# Design review: an antibody Fv against a DUF3572 domain-containing protein

The starting design was an antibody Fv modelled against a DUF3572 domain-containing protein from Alphaproteobacteria. All structures and changes in binding were predicted by computation, and none was confirmed by measurement.

Target sequence: MNKRENAETLALQALGWLLGQEELLPQFLGATGAAPGDLPTLAAEAEFLGAVLDFLLTDDSMVMGFCDAQGLRYEVPMQARLLLPGGAGPHWT

Starting design: VH: QITLKESGPTLVKPTQTLTLTCTVSGFSVANSAINWIRQPPGKALEWLGVIYPDGTKNYNAAFMSRLTITKDNSKNQVVLTMNNMDPVDTATYYCARLQQTLSGDVEYYWGQGTLVTVSS VL: DIQMTQSPSSLSASVGDRVTITCKASQDINKYLAWYQQKPGKAPKLLIYDASNRETGVPDRFSGSGYGTDFTFTISSLQPEDIATYFCQQDLMTPYTFGQGTKLEIK

Co-folded model of the target and the binder:
Amino acid sequence: MNKRENAETLALQALGWLLGQEELLPQFLGATGAAPGDLPTLAAEAEFLGAVLDFLLTDDSMVMGFCDAQGLRYEVPMQARLLLPGGAGPHWT
Amino acid sequence: QITLKESGPTLVKPTQTLTLTCTVSGFSVANSAINWIRQPPGKALEWLGVIYPDGTKNYNAAFMSRLTITKDNSKNQVVLTMNNMDPVDTATYYCARLQQTLSGDVEYYWGQGTLVTVSS
Amino acid sequence: DIQMTQSPSSLSASVGDRVTITCKASQDINKYLAWYQQKPGKAPKLLIYDASNRETGVPDRFSGSGYGTDFTFTISSLQPEDIATYFCQQDLMTPYTFGQGTKLEIK
């Protein structure tokens, strides 16, 4: 439960980072189907937070960029993904 | 061969501004983050902050109000500026590359350190 | 911030002794703990990263173990050149935080 809350916080930080990335944000919105106006509501949903981390994890340079900006080890986003809805299963990254 | 070297040593009076320059060789600060860390005499190391390749900075909240880190890619140099120095800020100051690799290894290189003394 | 508590603060041992130093994190840091050796007037030298991986060129008498919050550093057979201060660092996330150090002396 506390580890789940940490994973949700990390996913929110990743969303915030993506919002500042001019080239990545349109790709994220396209991949998730989210409209920009819906983001405050979606950010409260753990399944959407899982989708944020799923998008990040598709590209090593996105993982590195986010982790460098947050001062984190590169394995942390994957660890967080496993704790969010839809994360427990065979190899998805 | 990778090296980092801090300018100094430096004597500063209380309330003055400290400026330290880290000169880097063997890699480019355009492509690697540079950290500043200090060690007061007989005490633990304290992380001060980092400047990233794109110029973004992250500062330790304890020093944030008086700390600035900048860089000059063409000179391969990173500059620490700390305002309003106090005798408690007396320490050895290090610049460091604390880089991770995608393979899960780390590439940690420290400068030799420079003594900064703050006294009247 | 993640606090690192290191024990003991100082230690005196004989050549050939096994030396053990511990480090405790205030929260779970996974494996992301480094051990350093620092000799007087010198920069820290990385010995161990990710709790148990020896850095290139580090003698195999130096080892580390642990996960989560409790970590151990061991010198299996103390040598005269091992006189130094040893300390841990969590490198899971910034601000990076460091143990206060263990000053190791030879009897």

Numbering runs sequentially along each chain rather than by an antibody scheme. Binder residues are marked heavy or light, and unmarked residues belong to the target.

The Fv sat over the target loop from G71 to Y74 and its flanking helices. In CDR-H3, heavy Q100 hydrogen-bonded to R73 and the backbone of L72 and Y74, while heavy L102 lay against D60 and M64. Heavy Y52 bonded to the D68 backbone.

Light D50 and light D91 formed salt bridges with R73, light K31 with E75, and light D28 with K3. Light Y32 rested on R73 and E75. In CDR-L3, light L92 and light T94 paired backbone to backbone with the target loop, and light M93 covered L72.

Each mutant was made from the best design so far, called the parent, and compared with it.

## 1. Heavy Y52F, light Y32F/L92I

In silico, the affinity of heavy Y52F with light Y32F/L92I declined relative to the parent. Both tyrosines lost the hydroxyls that could bond to D68 and E75, and light 92 gained a β-branched side chain where its backbone met R73. No reliable pose emerged, so the cost could not be assigned to any one mutation.

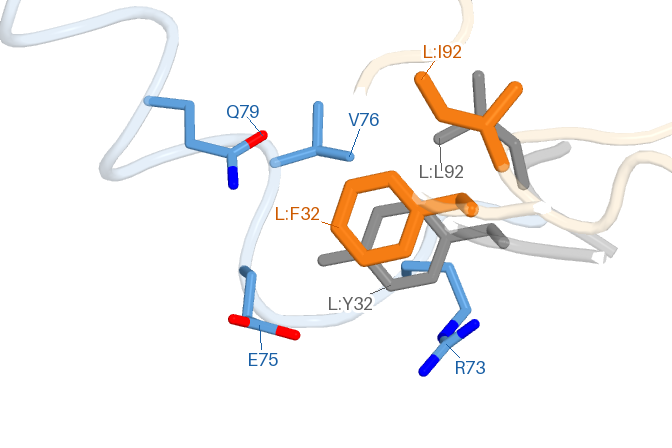
Light Y32F/L92I with target R73, E75, V76 and Q79, showing old side chains in gray, new ones in orange and target residues in blue. In every panel, a dashed line is a polar contact in that particular model; a bond that most other predictions lack is treated as absent in the text.

## 2. Heavy Q100D/L102W

Heavy Q100D/L102W loosened the predicted hold on the target. Aspartate is shorter than the glutamine that had bonded to the target loop and lacks its donor group, while tryptophan is much bulkier than the leucine beside D60 and M64. Either could have spoiled the fit of CDR-H3, though the new placement was uncertain.

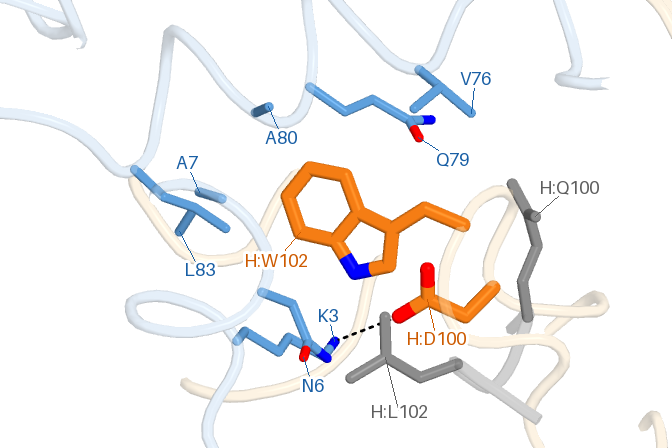
Heavy Q100D/L102W with target residues including K3, V76, Q79 and L83, the parent overlaid on the new pose.

## 3. Heavy Q99I, light D91Q/T94Q

Heavy Q99I with light D91Q/T94Q was dropped, as it was predicted to bind worse. In the parent, heavy Q99 only grazed Y74, light T94 lay against G71, and light D91 paired with R73. Neutralizing that aspartate was a plausible cost, but the modelled complex was too uncertain to show it.

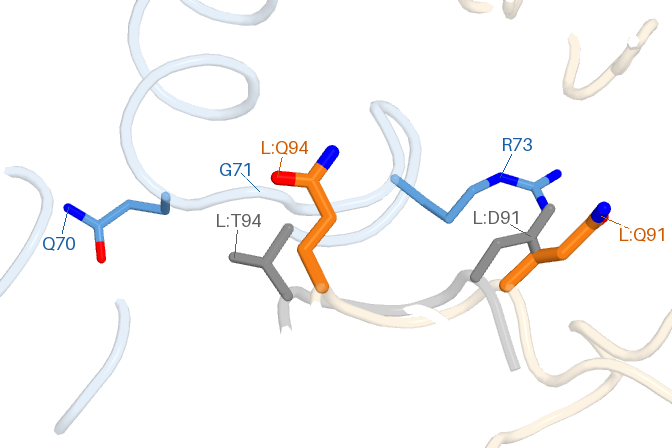
Light D91Q/T94Q with target Q70, G71 and R73.

## 4. Light K31R/L92V/T94A

By prediction, light K31R/L92V/T94A may well have bound far less tightly than the parent. Arginine kept the charge that had paired with E75, and valine and alanine could in principle keep the backbone bonds to R73 and G71. With no dependable pose, the contacts did not explain so large a loss.

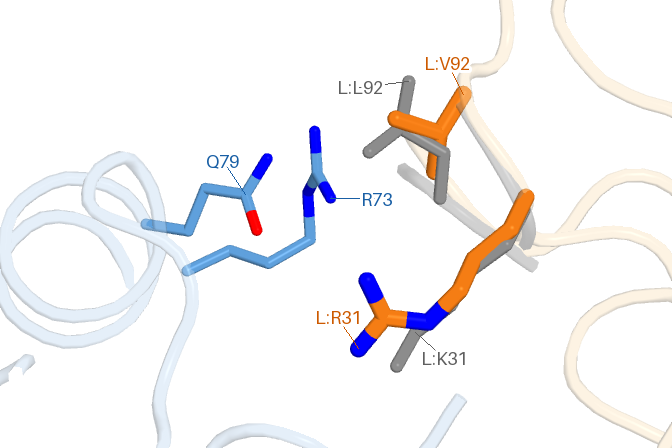
Light K31R/L92V with target R73 and Q79, the parent overlaid on the new pose.

## 5. Heavy Y108D, light D91E

Computed affinity fell sharply for heavy Y108D with light D91E. Heavy Y108 had only brushed R73, whereas light D91 had formed a salt bridge with it. The longer acid may have fitted poorly, or the lost ring may have supported CDR-H3. No trustworthy pose was available to separate these possibilities.

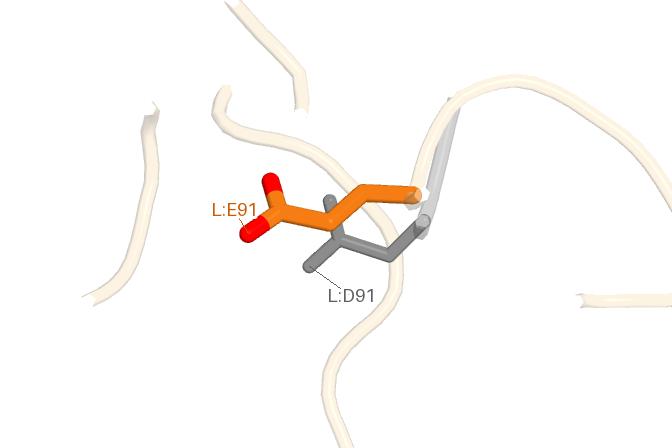
Light D91E, the parent overlaid on the new pose, with no target residue close enough to draw.

## 6. Light Y32E/T94Q

With light Y32E/T94Q, the modelled hold was far looser. Glutamate removed the ring lying on R73 and E75 and would have put a negative charge near E75, a likely penalty. Light 94, beside G71, changed too, and the Fv could not be placed with confidence.

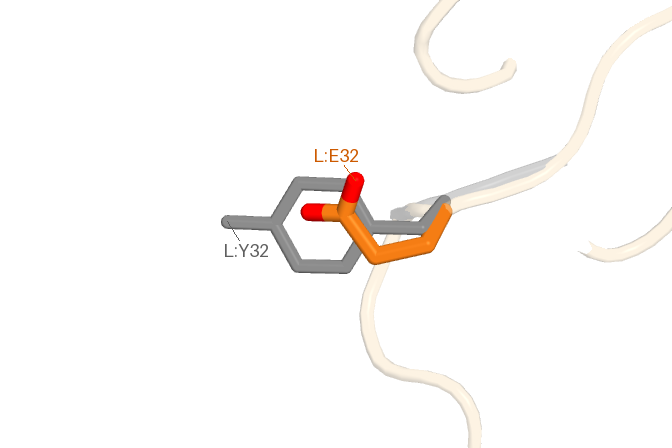
Light Y32E, the parent overlaid on the new pose, with no target residue in drawing range.

## 7. Light N30S/Y96S

Light N30S/Y96S was set aside, with much worse predicted binding. Light N30 had only skimmed Q79, and light Y96 had no lasting target contact, so direct contacts did not account for the result. The tyrosine may have braced CDR-L3 or the pairing of the chains, but the mutant's pose was unresolved.

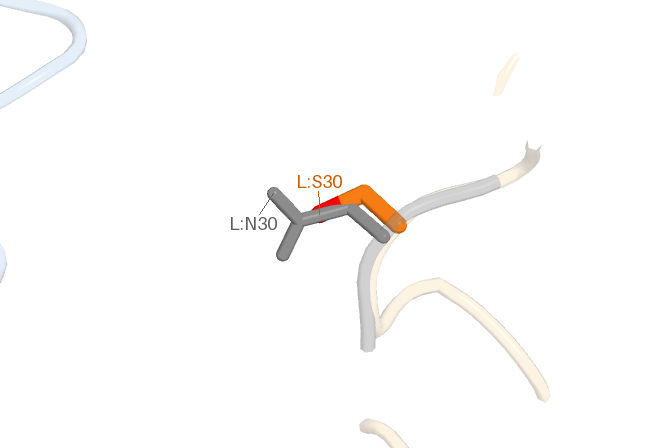
Light N30S, the parent overlaid on the new pose, with no target residue near enough to show.

## 8. Heavy N31D/T101S

As modelled, heavy N31D/T101S may well have bound more tightly, and it became the parent. Before and after, heavy 31 in CDR-H1 made no steady target contact and heavy 101 only grazed Y74. Nearby, the backbone of heavy G104 gained a hydrogen bond to R73. This suggested a small adjustment of CDR-H3, though neither mutation could be credited alone.

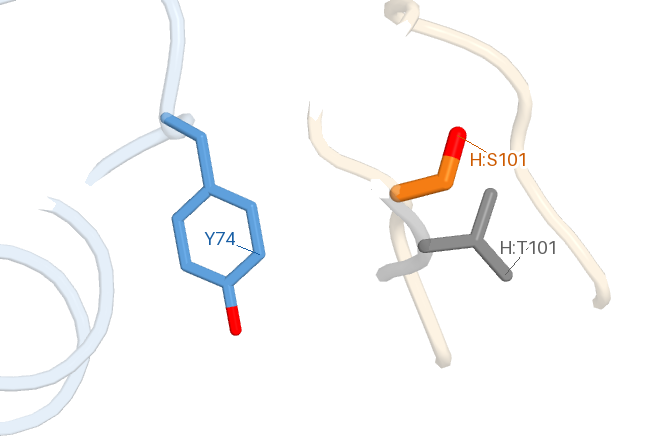
Heavy T101S with target Y74.

## 9. Heavy Y52M, light Y32I/D50N

In silico, heavy Y52M with light Y32I/D50N fell far below the new parent in affinity. Heavy Y52 had bonded to D68, and light Y32 in this parent to E75 and Q79. Neutralizing light D50 could have eased repulsion from E75, but it gave up the charge that paired with R73. The combined losses probably dominated, although no clear pose was found.

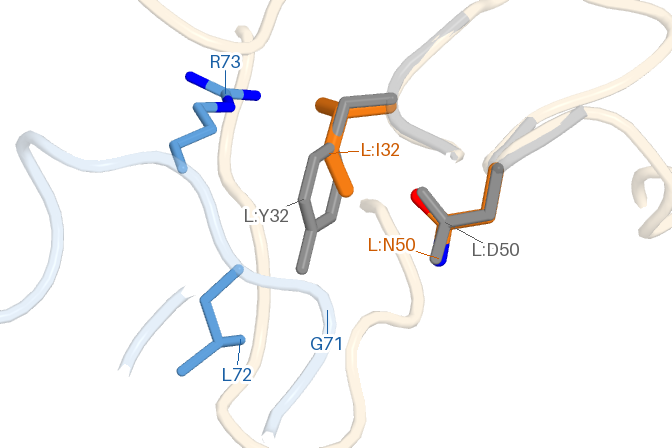
Light Y32I/D50N with target G71, L72 and R73, the parent overlaid on the new pose.

## 10. Heavy Y108V, light Y32W/L92G

Heavy Y108V with light Y32W/L92G left the predicted hold much looser. All three positions had bordered R73, heavy Y108 only marginally. Tryptophan may have crowded that site, and glycine may have made the CDR-L3 backbone too flexible, but the docking was too doubtful to tell.

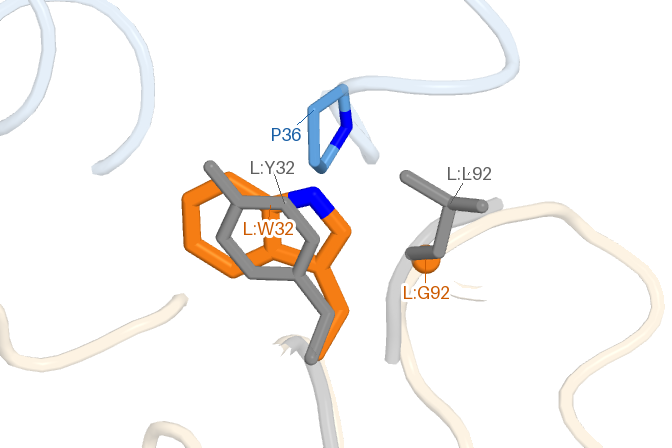
Light Y32W/L92G with target P36, the parent overlaid on the new pose.

## 11. Heavy Q100Y, light L92V

Heavy Q100Y with light L92V was dropped for far worse computed binding. A tyrosine ring was unlikely to reproduce the glutamine's bonds to L72, R73 and Y74. Valine might also have disturbed the backbone pairing of light 92 with R73. The model settled on no convincing arrangement.

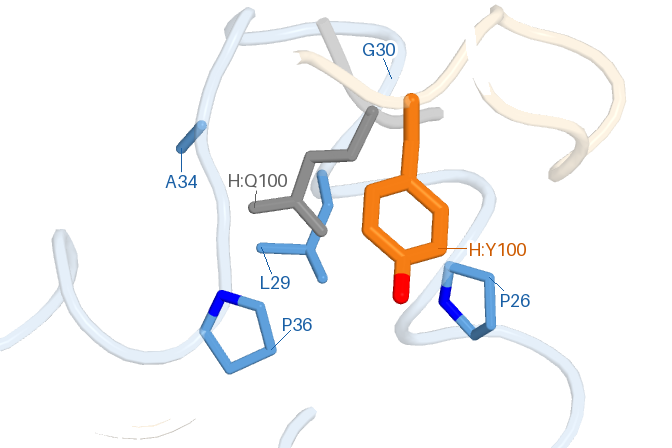
Heavy Q100Y with target P26, L29, G30, A34 and P36, the parent overlaid on the new pose.

## 12. Light L92Y/M93K

Light L92Y/M93K may well have bound far less tightly than the parent, according to the prediction. These positions had held the R73 backbone and L72, but the Fv now took a different pose. Light Y92 lay against P36 and G37 and bonded backbone to backbone with G37, which light K93 also touched. Added bulk or charge may have made the original site less favorable.

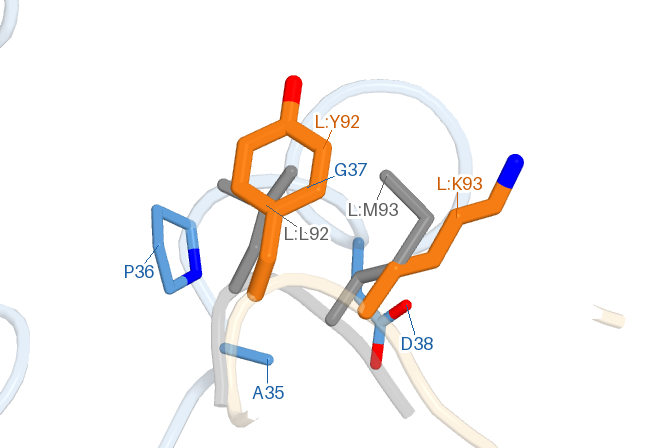
Light L92Y/M93K with target A35, P36, G37 and D38, the parent overlaid on the new pose.

## 13. Heavy S103D, light E55D/M93K

Computed affinity declined steeply for heavy S103D with light E55D/M93K. Of the replaced residues, only light M93 had touched the target steadily, at L72. A charged lysine would suit that hydrophobic neighbor poorly, although the mutation was not isolated and the pose was unreliable.

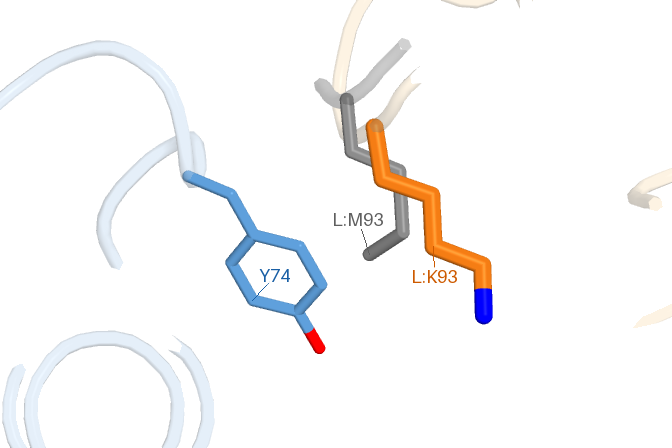
Light M93K with target Y74, the parent overlaid on the new pose.

## 14. Light Y32P/L92V

Light Y32P/L92V made the modelled hold far looser. In an altered pose, light P32 had no steady contact to replace the tyrosine's with R73, E75 and Q79, and the backbone of light V92 bonded to G37 instead of R73. Proline may have distorted CDR-L1 as well as removing the aromatic surface.

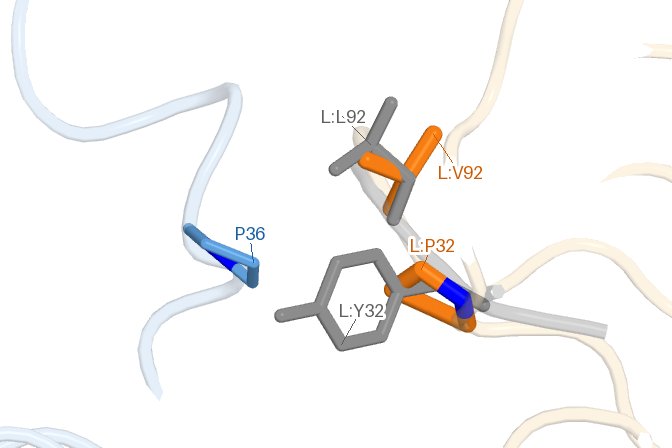
Light Y32P/L92V with target P36, the parent overlaid on the new pose.

## 15. Light Y32T/M93K

Light Y32T/M93K was discarded, being expected to bind much worse. The pose changed again: light T32 made no persistent contact, and light 93 moved from L72 to G37. Threonine was probably too small to stand in for the ring, though the lysine may have shared the blame.

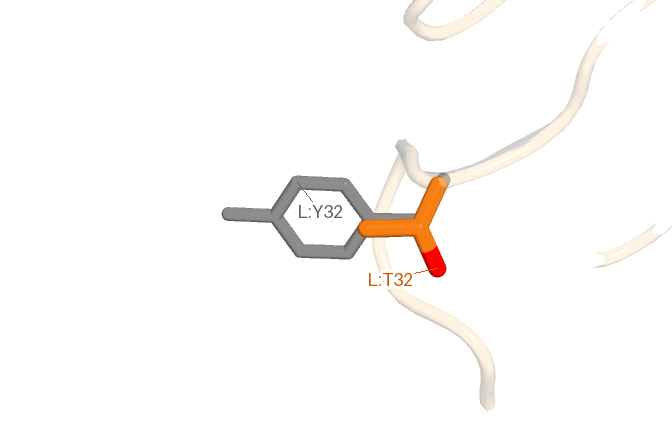
Light Y32T, the parent overlaid on the new pose, with no target residue close enough to draw.

## 16. Light N30T/Y32F/E55D

By prediction, light N30T/Y32F/E55D may well have bound more tightly, and it became the parent. Light T30 rested against Q79, which asparagine had only skimmed. Light F32 gave up the hydrogen bonds to E75 and Q79 but lay across R73, E75 and Q79, while light 55 still made no steady contact.

Elsewhere, light D91 added close packing with R73, and heavy G104 lost its bond to that arginine. Better packing seemed to outweigh the lost hydrogen bonds, but the share of each mutation was unknown.

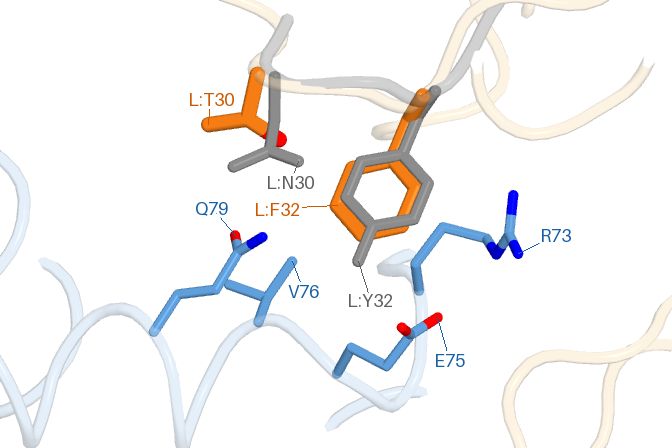
Light N30T/Y32F with target R73, E75, V76 and Q79.

## 17. Heavy G104H, light T30Q/T94Q

In silico, heavy G104H with light T30Q/T94Q had lower affinity than the parent. Heavy H104 leaned on E75, which glycine had scarcely reached, and light Q94 kept the contacts with G71. Light Q30 exchanged packing against Q79 for a hydrogen bond, and light F32 lost its packing there too. This suggested that Q79 was better served by a snug surface than by a polar partner.

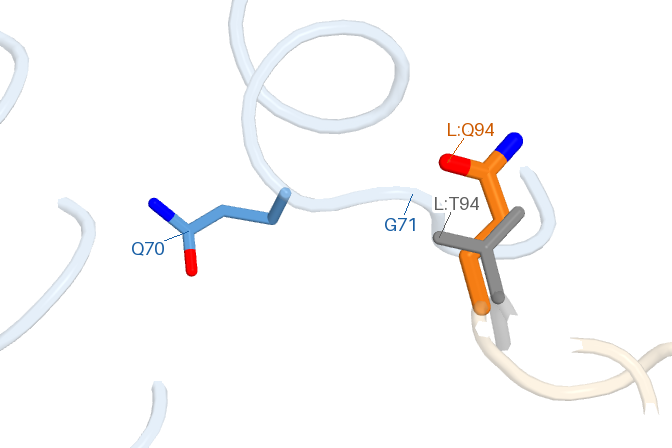
Light T94Q with target Q70 and G71.

## 18. Light F32M/L92V/T94R

Light F32M/L92V/T94R greatly loosened the predicted hold. Flexible methionine replaced the flat ring over R73, E75 and Q79, and both CDR-L3 residues that paired with the target backbone changed shape. Either region could have suffered, but no reliable pose showed which.

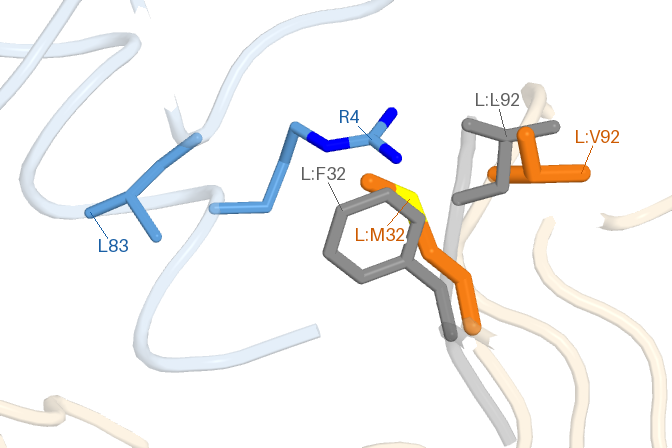
Light F32M/L92V with target R4 and L83, the parent overlaid on the new pose.

## The best design and what the target wants

Mutant 16 ranked best, carrying heavy N31D/T101S and light N30T/Y32F/E55D. Its predicted binding was far better than that of the starting design, and its interface was modelled with moderate confidence.

Final design: VH: QITLKESGPTLVKPTQTLTLTCTVSGFSVADSAINWIRQPPGKALEWLGVIYPDGTKNYNAAFMSRLTITKDNSKNQVVLTMNNMDPVDTATYYCARLQQSLSGDVEYYWGQGTLVTVSS VL: DIQMTQSPSSLSASVGDRVTITCKASQDITKFLAWYQQKPGKAPKLLIYDASNRDTGVPDRFSGSGYGTDFTFTISSLQPEDIATYFCQQDLMTPYTFGQGTKLEIK

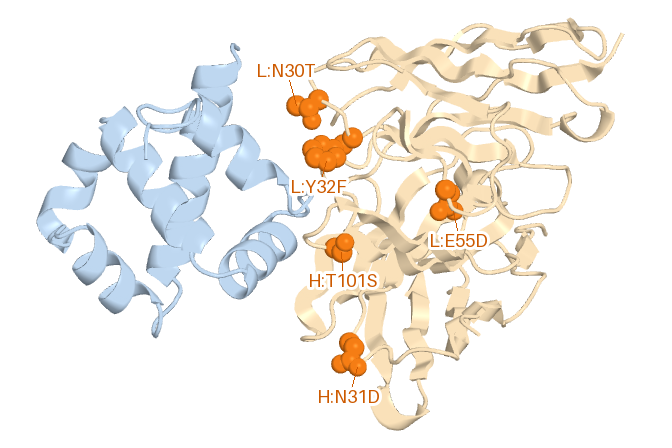
The final complex, with the target in pale blue, the binder in pale orange and side chains that differ from the start as orange spheres.

Every mutant combined mutations, so preferences at single positions remained inferences. The predictions favored a binder built around R73, with aspartates at light 50 and light 91 to meet its charge and glutamine at heavy 100 to bond to the surrounding backbone. Light L92 and light T94 supplied backbone pairing, and every mutant that changed either ranked lower.

Around that center, the favored design had hydrophobic side chains at light 93 against L72 and at heavy 102 against D60, V63, M64 and Y74. It kept tyrosine at heavy 52 for D68 and lysine at light 31 for E75. A six-membered aromatic ring suited light 32, with no hydroxyl needed in the best design, and a compact threonine at light 30 fitted against Q79.

The predictions disfavored combinations that removed or enlarged that ring, put lysine at light 93, altered the aspartates beside R73 or replaced heavy Q100. They also argued for keeping light Y96 and heavy Y108, which had little or no target contact but were replaced only in mutants with much weaker predicted binding.